The target was a DUF86 domain-containing protein, represented by a sequence that may be only one domain of it. The site considered here was a largely helical surface bordered by loops, and the binder was a nanobody. The structures and effects described below all came from computation, and none was measured by experiment.

Target sequence: MSRSTVEYVRHILDETGYLMDRAQGLSWDQFMCDETLKRAFVRSLEIIGEASKKIPDDFKQKYGHLEWRAMAGMRDRLIHGYFGVDYGIVWDVVTNKIPILHQAIKEIIEAEISPR

Starting nanobody: QVQLVESGGGLVQPGGSLRLSCAASGSDISYYTMGWYRQAPGKQRELVAHISTSGTPNYADSVKGRFTISRDNAKNTVYLQMNSLKPEDTAVYYCNEGFVLVASTALSTVSEYDSWGQGTQVTVSS

The two are predicted to dock like this:
Amino acid sequence: MSRSTVEYVRHILDETGYLMDRAQGLSWDQFMCDETLKRAFVRSLEIIGEASKKIPDDFKQKYGHLEWRAMAGMRDRLIHGYFGVDYGIVWDVVTNKIPILHQAIKEIIEAEISPR
Amino acid sequence: QVQLVESGGGLVQPGGSLRLSCAASGSDISYYTMGWYRQAPGKQRELVAHISTSGTPNYADSVKGRFTISRDNAKNTVYLQMNSLKPEDTAVYYCNEGFVLVASTALSTVSEYDSWGQGTQVTVSS
């Protein structure tokens, strides 16, 4: 794995870690009332998508059980209808999907970097 | 606005074959897991097959070896080749554009954010 590939995968790890930390103990009402947090969550999801676009195709094929192109299209999946970002979707992604992605990325980094 | 239009259903004898197509517009399916679900009268909708963005298929046990899901991202279309059809395959078949971000080994159930077609009837009878 190239140095730049490791950095992009680590960016995904960092952003998913941030999202999990900030979502811990957070209620839907608290999320919806915090305009700064809403924008931060959207930005973190966008960074994940940007990083996913940079990962080489052969690496994506090696870990084809992840939905790399779905992550790359993250921003478009957050937009629903006339009013732009659907924060219901943002909330669902952060609370129900990101923990699974975070764990999968940890396992990839461990497999690629650990001495054997 | 996403629209999924199924075609290729019909009446077929047991042992016969059909090929379903799902043409998508308003989205680029290369970013989505695509799937086929079916619902027989009085029954719950059930997964038939899905295919990840990387092209990895998964099948319900009841159709393995008989059905093949494929995608043609250039045509924005998903297919279901159904061979060796049985009466129990009779159902309305629905195309699904899935809202899945993560590993295919933890296949998610349908989400309220999924997109669906109107369905195409498949009837298997003598």

Both chains were numbered sequentially, without an antibody numbering scheme. The site lay within target residues Gly64 to His80 and Asp86 to Ala104. Each mutant was made from the best design so far, the incumbent, and compared with it; all mutations were in the binder. The starting nanobody, the first incumbent, could not be placed on the target with confidence.

With p.Phe99Glu, the predicted hold of the binder on the target loosened. The mutation replaced an aromatic ring in CDR3 with a carboxylate. Neither design had a reliable pose, so no contact could explain the result, and Phe99 was retained.

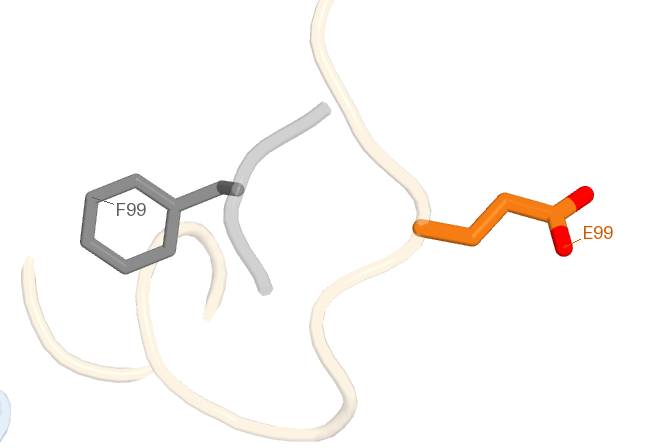
The p.Phe99Glu mutation, with the old binder superposed on the new pose, the old side chain gray and the new one orange; target residues, blue in these close-ups, are too distant to appear. Throughout, dashed lines are the polar contacts of just the one model drawn; the text goes by what most predictions agree on, which may be fewer bonds.

For the variant combining p.Tyr32Asp, p.Thr33Arg and p.Phe99Glu, modelled binding deteriorated. Adding charges in CDR1 did not rescue the glutamate in CDR3. The pose remained uncertain, and the mutant was discarded.

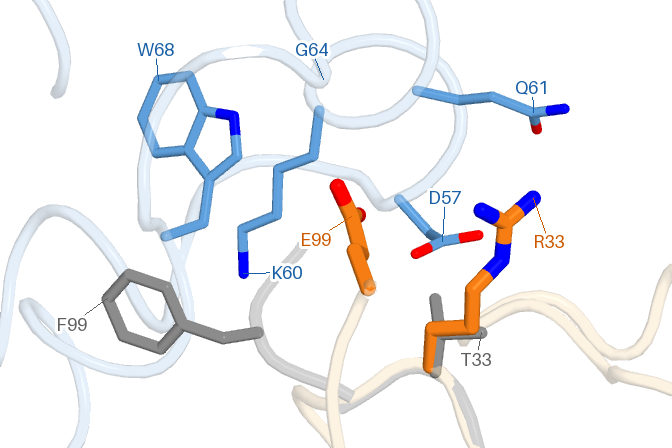
The p.Phe99Glu and p.Thr33Arg mutations near target Asp57, Lys60, Gln61, Gly64 and Trp68, with the old binder superposed on the new pose.

Predicted binding went down with p.Tyr31Arg, p.Phe99Tyr and p.Ser104Asn. Position 99 stayed aromatic this time, while CDR1 lost a ring and gained a charge. With no dependable pose and three simultaneous mutations, the cause could not be assigned, and none was kept.

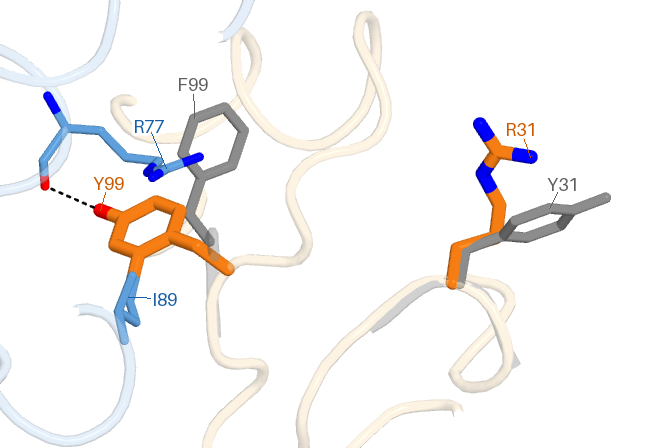
The p.Phe99Tyr and p.Tyr31Arg mutations with target Arg77 and Ile89, the old binder being superposed on the new pose.

With p.Thr53Ala, the computed hold on the target weakened. This CDR2 mutation removed a hydroxyl and a methyl group. Either might have mattered, but the placement was too uncertain to tell, and Thr53 stayed.

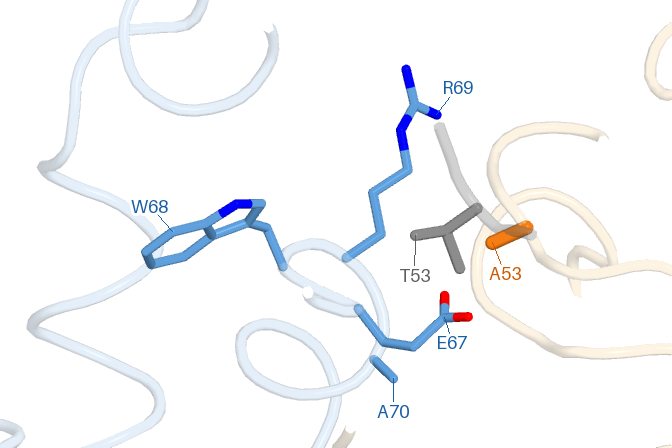
The p.Thr53Ala mutation with target Glu67, Trp68, Arg69 and Ala70.

For the p.Tyr31Arg and p.Tyr32Asp variant, binding was predicted to deteriorate. Neighboring CDR1 rings had given way to opposite charges. Again there were no trustworthy contacts to interpret, and the starting design remained the incumbent.

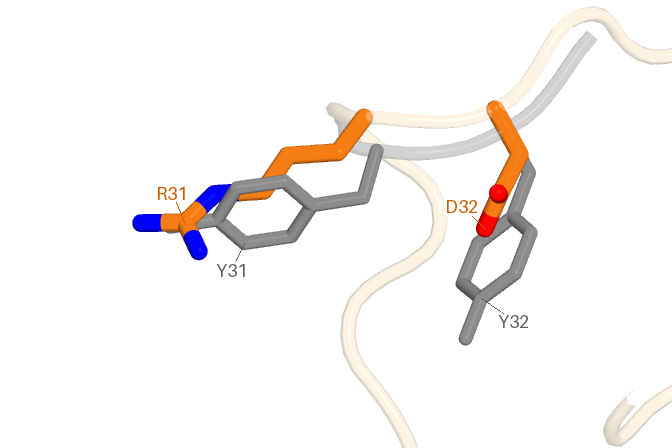
The p.Tyr31Arg and p.Tyr32Asp mutations, with the old binder superposed on the new pose and no target residue near enough to show.

Predicted binding went up sharply with p.Val102Leu, p.Ala103Arg and p.Asp114Arg, all in CDR3. A confident pose now emerged. Binder Leu102 rested against target Ile100, Leu101 and Ala104, a nonpolar patch well suited to its longer aliphatic side chain. Binder Arg103 formed a salt bridge with target Glu67, a hydrogen bond to the backbone of target Gly64, and a main-chain hydrogen bond with target His65. Binder Arg114 lay against target Arg77, bringing like charges together. The contacts suggested that positions 102 and 103 supplied the gain, although neither was tested alone. This mutant became the incumbent.

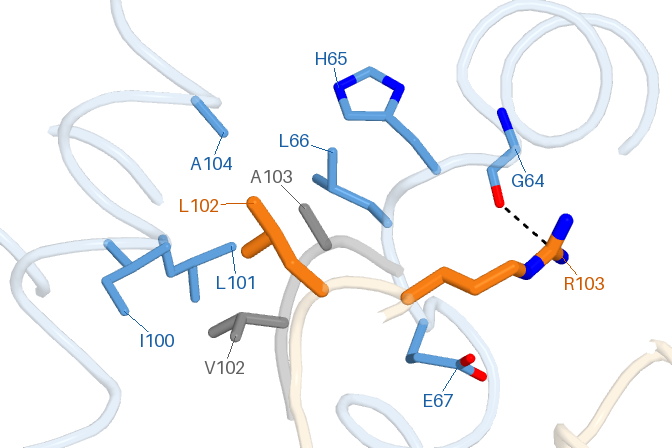
The p.Val102Leu and p.Ala103Arg mutations with target Gly64, His65, Leu66, Glu67, Ile100, Leu101 and Ala104.

With p.Tyr31Val, the modelled hold loosened greatly. Binder Tyr31 had covered target Arg69, Ala72, Gly73 and Asp76, whereas valine only grazed Arg69 and Ala70. Binder Asp28 also lost its salt bridge with target Arg69, binder Ser30 its hydrogen bond to the same residue, and binder Glu97 its salt bridge with target Arg77. Alanine and glycine leave a shallow space on a helix, which a broad ring can fill; the short, branched valine apparently could not, and the surrounding contacts suffered too. Tyr31 was retained.

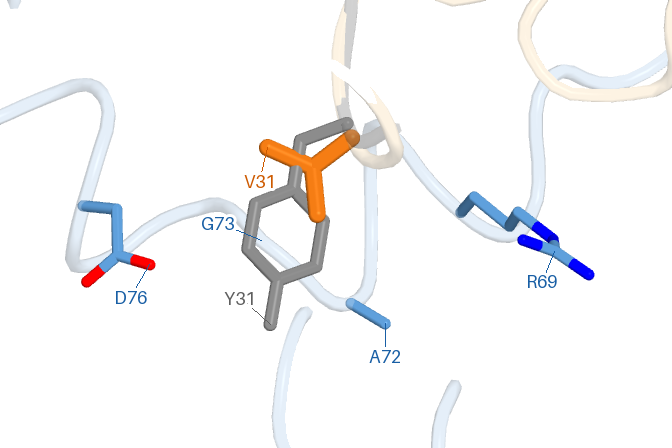
The p.Tyr31Val mutation with target Arg69, Ala72, Gly73 and Asp76.

For the p.Tyr32Lys and p.Ser111Gly variant, predicted binding deteriorated severely, and the pose became unreliable. In the incumbent, binder Tyr32 had hydrogen-bonded to target Asp76 and leaned on Arg77, while binder Ser111 had hydrogen-bonded to target Asp92 and Lys97. Lysine may have been repelled by Arg77, and glycine offered no hydroxyl. Their effects could not be separated, and both were dropped.

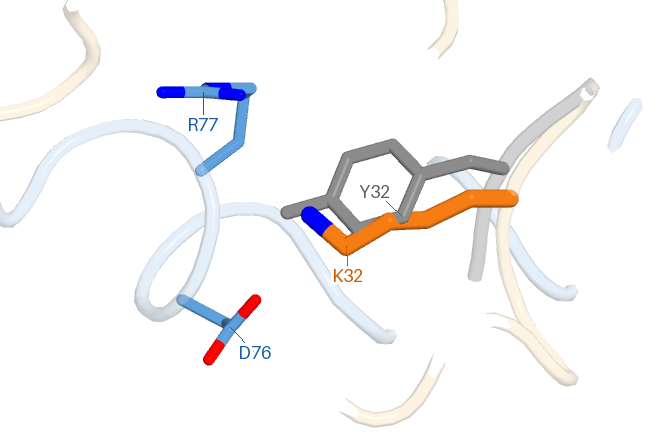
The p.Tyr32Lys mutation with target Asp76 and Arg77, the mutant being superposed on the incumbent's pose.

Computed binding went up with p.Gly98Val and p.Leu101Phe. Binder position 98 made no persistent target contact before or after. Binder Phe101 preserved the leucine's main-chain hydrogen bond with target Glu67 and its packing against target Ala70, Met71, Met74, Lys97 and Leu101, and additionally reached Val93. The larger ring plausibly filled this mostly hydrophobic pocket better, though valine might have helped by shaping CDR3.

Other contacts shifted as well. Binder Thr53 settled against target Glu67, and binder Glu112 gained a salt bridge with target Lys97 while approaching the like charge of Asp92. The hydrogen bonds of binder Ser111 disappeared, as did the salt bridge from binder Glu97 to target Arg77, so these were evidently dispensable here. Both mutations were carried forward.

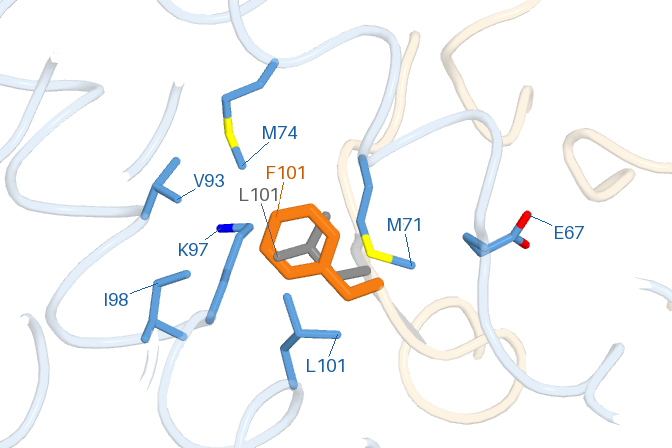
The p.Leu101Phe mutation with target Glu67, Met71, Met74, Val93, Lys97, Ile98 and Leu101.

With p.Ser54Asn, the predicted hold was essentially unchanged. The CDR2 serine had only brushed target Glu67, and asparagine made no lasting contact, as befitted a position at the rim. Binder Tyr113 gained packing against target Ile89 without evident benefit. The incumbent stood.

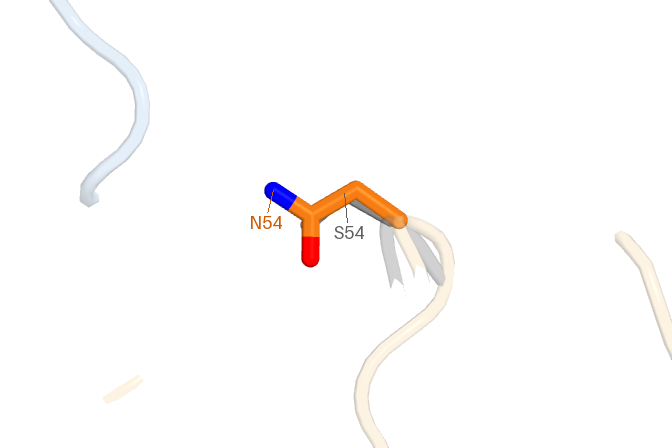
The p.Ser54Asn mutation, with no target residue near enough to show.

For the p.Arg114Asp variant, modelled binding improved. Restoring the original aspartate replaced the like-charge encounter with target Arg77 by a salt bridge. The backbones of binder Phe99 and Thr109 gained hydrogen bonds to target Lys97, and binder Ser111 recovered its bond to target Asp92. Phe99 no longer packed against Lys97, and binder Glu112 lost both its salt bridge with Lys97 and its unfavorable approach to Asp92.

Because this mutation stood alone, it suggested that Arg114 had been a liability carried along with two more useful changes. The mutant became the incumbent.

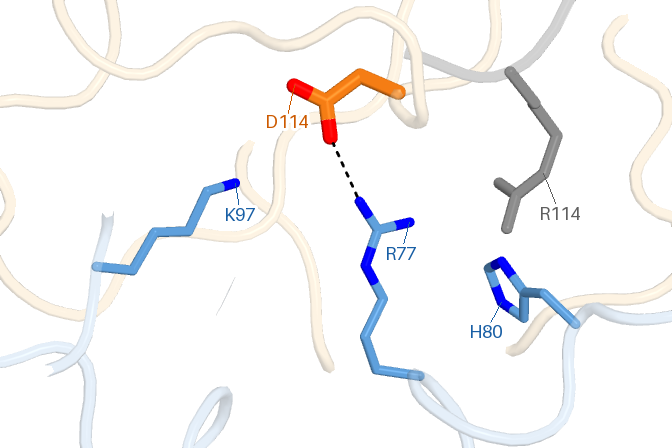
The p.Arg114Asp mutation with target Arg77, His80 and Lys97.

Predicted binding went down steeply with p.Tyr31Leu, p.Thr33Asn and p.Phe101Tyr, and no reliable pose remained. Binder Thr33 had made only glancing contact with target Glu67, so the other positions were likelier causes. Leucine, like valine before it, lacked the ring that covered target Ala72 and Gly73, and tyrosine would have brought a hydroxyl into the pocket lined by target Met71, Met74 and Val93. Either could have been costly, and the mutant was rejected.

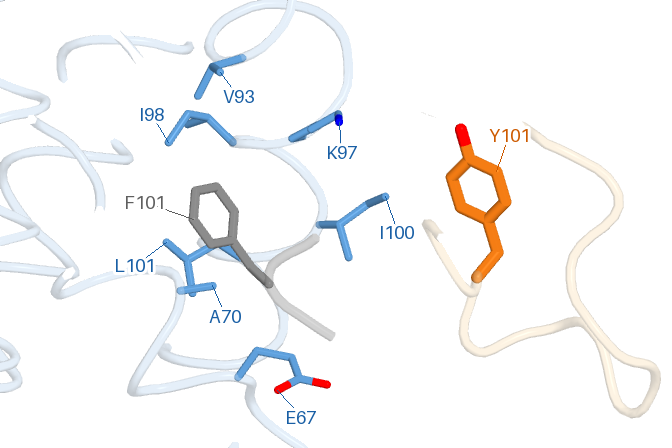
The p.Phe101Tyr mutation with target Glu67, Ala70, Val93, Lys97, Ile98, Ile100 and Leu101, the mutant being superposed on the incumbent's pose.

With p.Ser111Ala, p.Tyr113Phe and p.Asp114Gly, the computed hold loosened greatly, and the placement became uncertain. Binder Ser111 had hydrogen-bonded to target Asp92, and binder Asp114 had paired with target Arg77; neither replacement could do so. Binder Tyr113 had packed against target Gly88, Ile89 and Asp92 and made a backbone hydrogen bond to Arg77, roles that phenylalanine might have preserved. Earlier incumbents had managed without the Ser111 bond or the Asp114 salt bridge, so the cause may have been cumulative polar losses or the flexibility of glycine. None was kept.

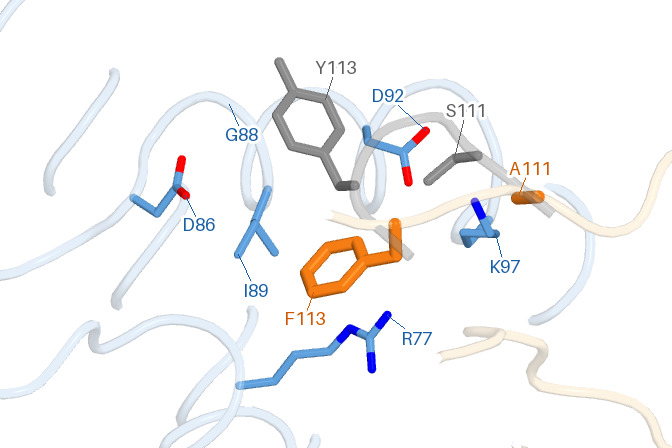
The p.Tyr113Phe and p.Ser111Ala mutations with target Arg77, Asp86, Gly88, Ile89, Asp92 and Lys97.

For the p.Ser52Leu, p.Thr53Trp and p.Ser111His variant, binding was predicted to deteriorate severely, again without a dependable pose. Binder Ser52 had just reached target Glu67, while binder Thr53 had hydrogen-bonded to it through both backbone and side chain and packed against Glu67 and Arg69. Tryptophan, like the alanine tried earlier, lacked that hydroxyl, and together with leucine it may have crowded a polar surface. Histidine might also have disturbed the bond to target Asp92. No single mutation could be blamed, and the incumbent stood.

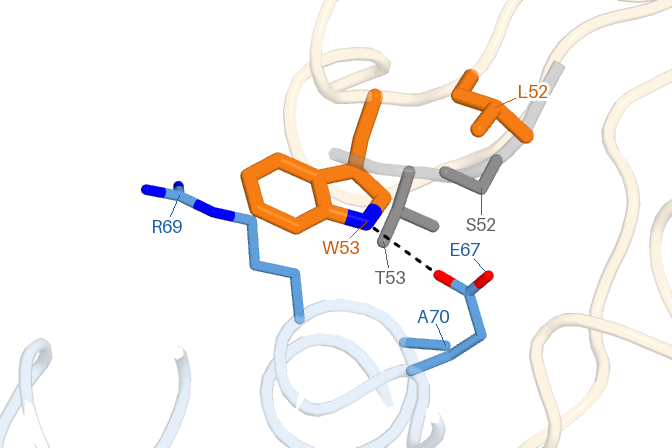
The p.Thr53Trp and p.Ser52Leu mutations with target Glu67, Arg69 and Ala70.

Modelled binding stayed about level with p.Ser27Ala. This CDR1 residue had grazed target His80, and alanine lightly touched both Asp76 and His80. Binder Glu97 gained a hydrogen bond to His80, but the serine hydroxyl seemed to matter little at this edge. The mutation was not adopted.

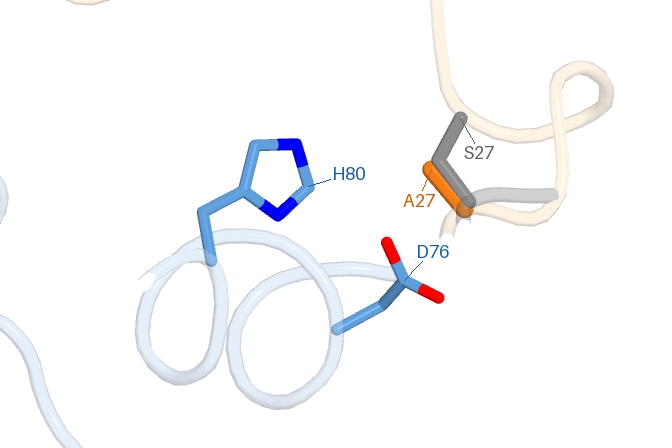
The p.Ser27Ala mutation with target Asp76 and His80.

The best design overall was therefore the one obtained by restoring Asp114. It differed from the start by p.Gly98Val, p.Leu101Phe, p.Val102Leu and p.Ala103Arg, had a confident modelled interface, and was predicted to bind far better.

Final nanobody: QVQLVESGGGLVQPGGSLRLSCAASGSDISYYTMGWYRQAPGKQRELVAHISTSGTPNYADSVKGRFTISRDNAKNTVYLQMNSLKPEDTAVYYCNEVFVFLRSTALSTVSEYDSWGQGTQVTVSS

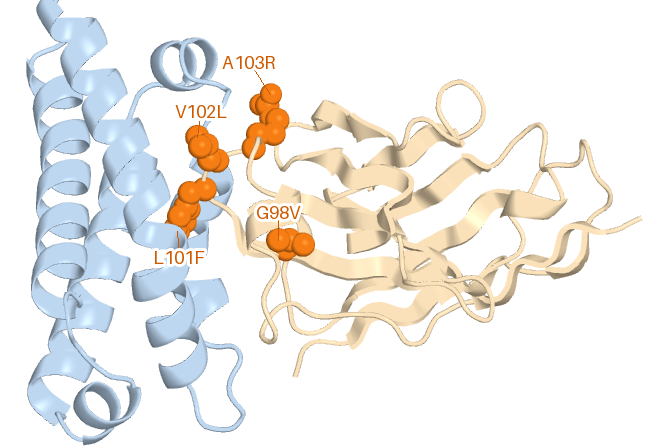
The whole final complex, with the target pale blue, the binder pale orange and the side chains that differ from the start shown as orange spheres.

The predictions favored a hydrophobic CDR3 core: binder Phe99 against target Ala70, Met74, Arg77 and Val93, binder Phe101 in the adjoining methionine-lined pocket, and binder Leu102 against target Leu66, Ile100 and Ala104. Binder Arg103 bordered this core, bonding to the backbone of target Gly64 and His65, although its salt bridge with Glu67 was absent from the final model. At the other end, the models favored an acidic residue at binder position 114 opposite target Arg77, with Tyr113 against target Gly88 and Ile89.

Outside CDR3, the clearest preference was for a broad ring at binder position 31 over target Ala72 and Gly73. The favored design also kept Tyr32 beside target Arg77 and His80, and a small hydroxyl-bearing residue at position 53 beside target Glu67. Binder positions 27 and 54 tolerated modest changes. The predictions argued against an aliphatic residue at position 31 and a positive charge facing Arg77 and, less firmly because the mutations came in groups, against a hydroxyl on the ring at 101, bulk at 52 and 53, and stripping the polar groups from positions 111 to 114.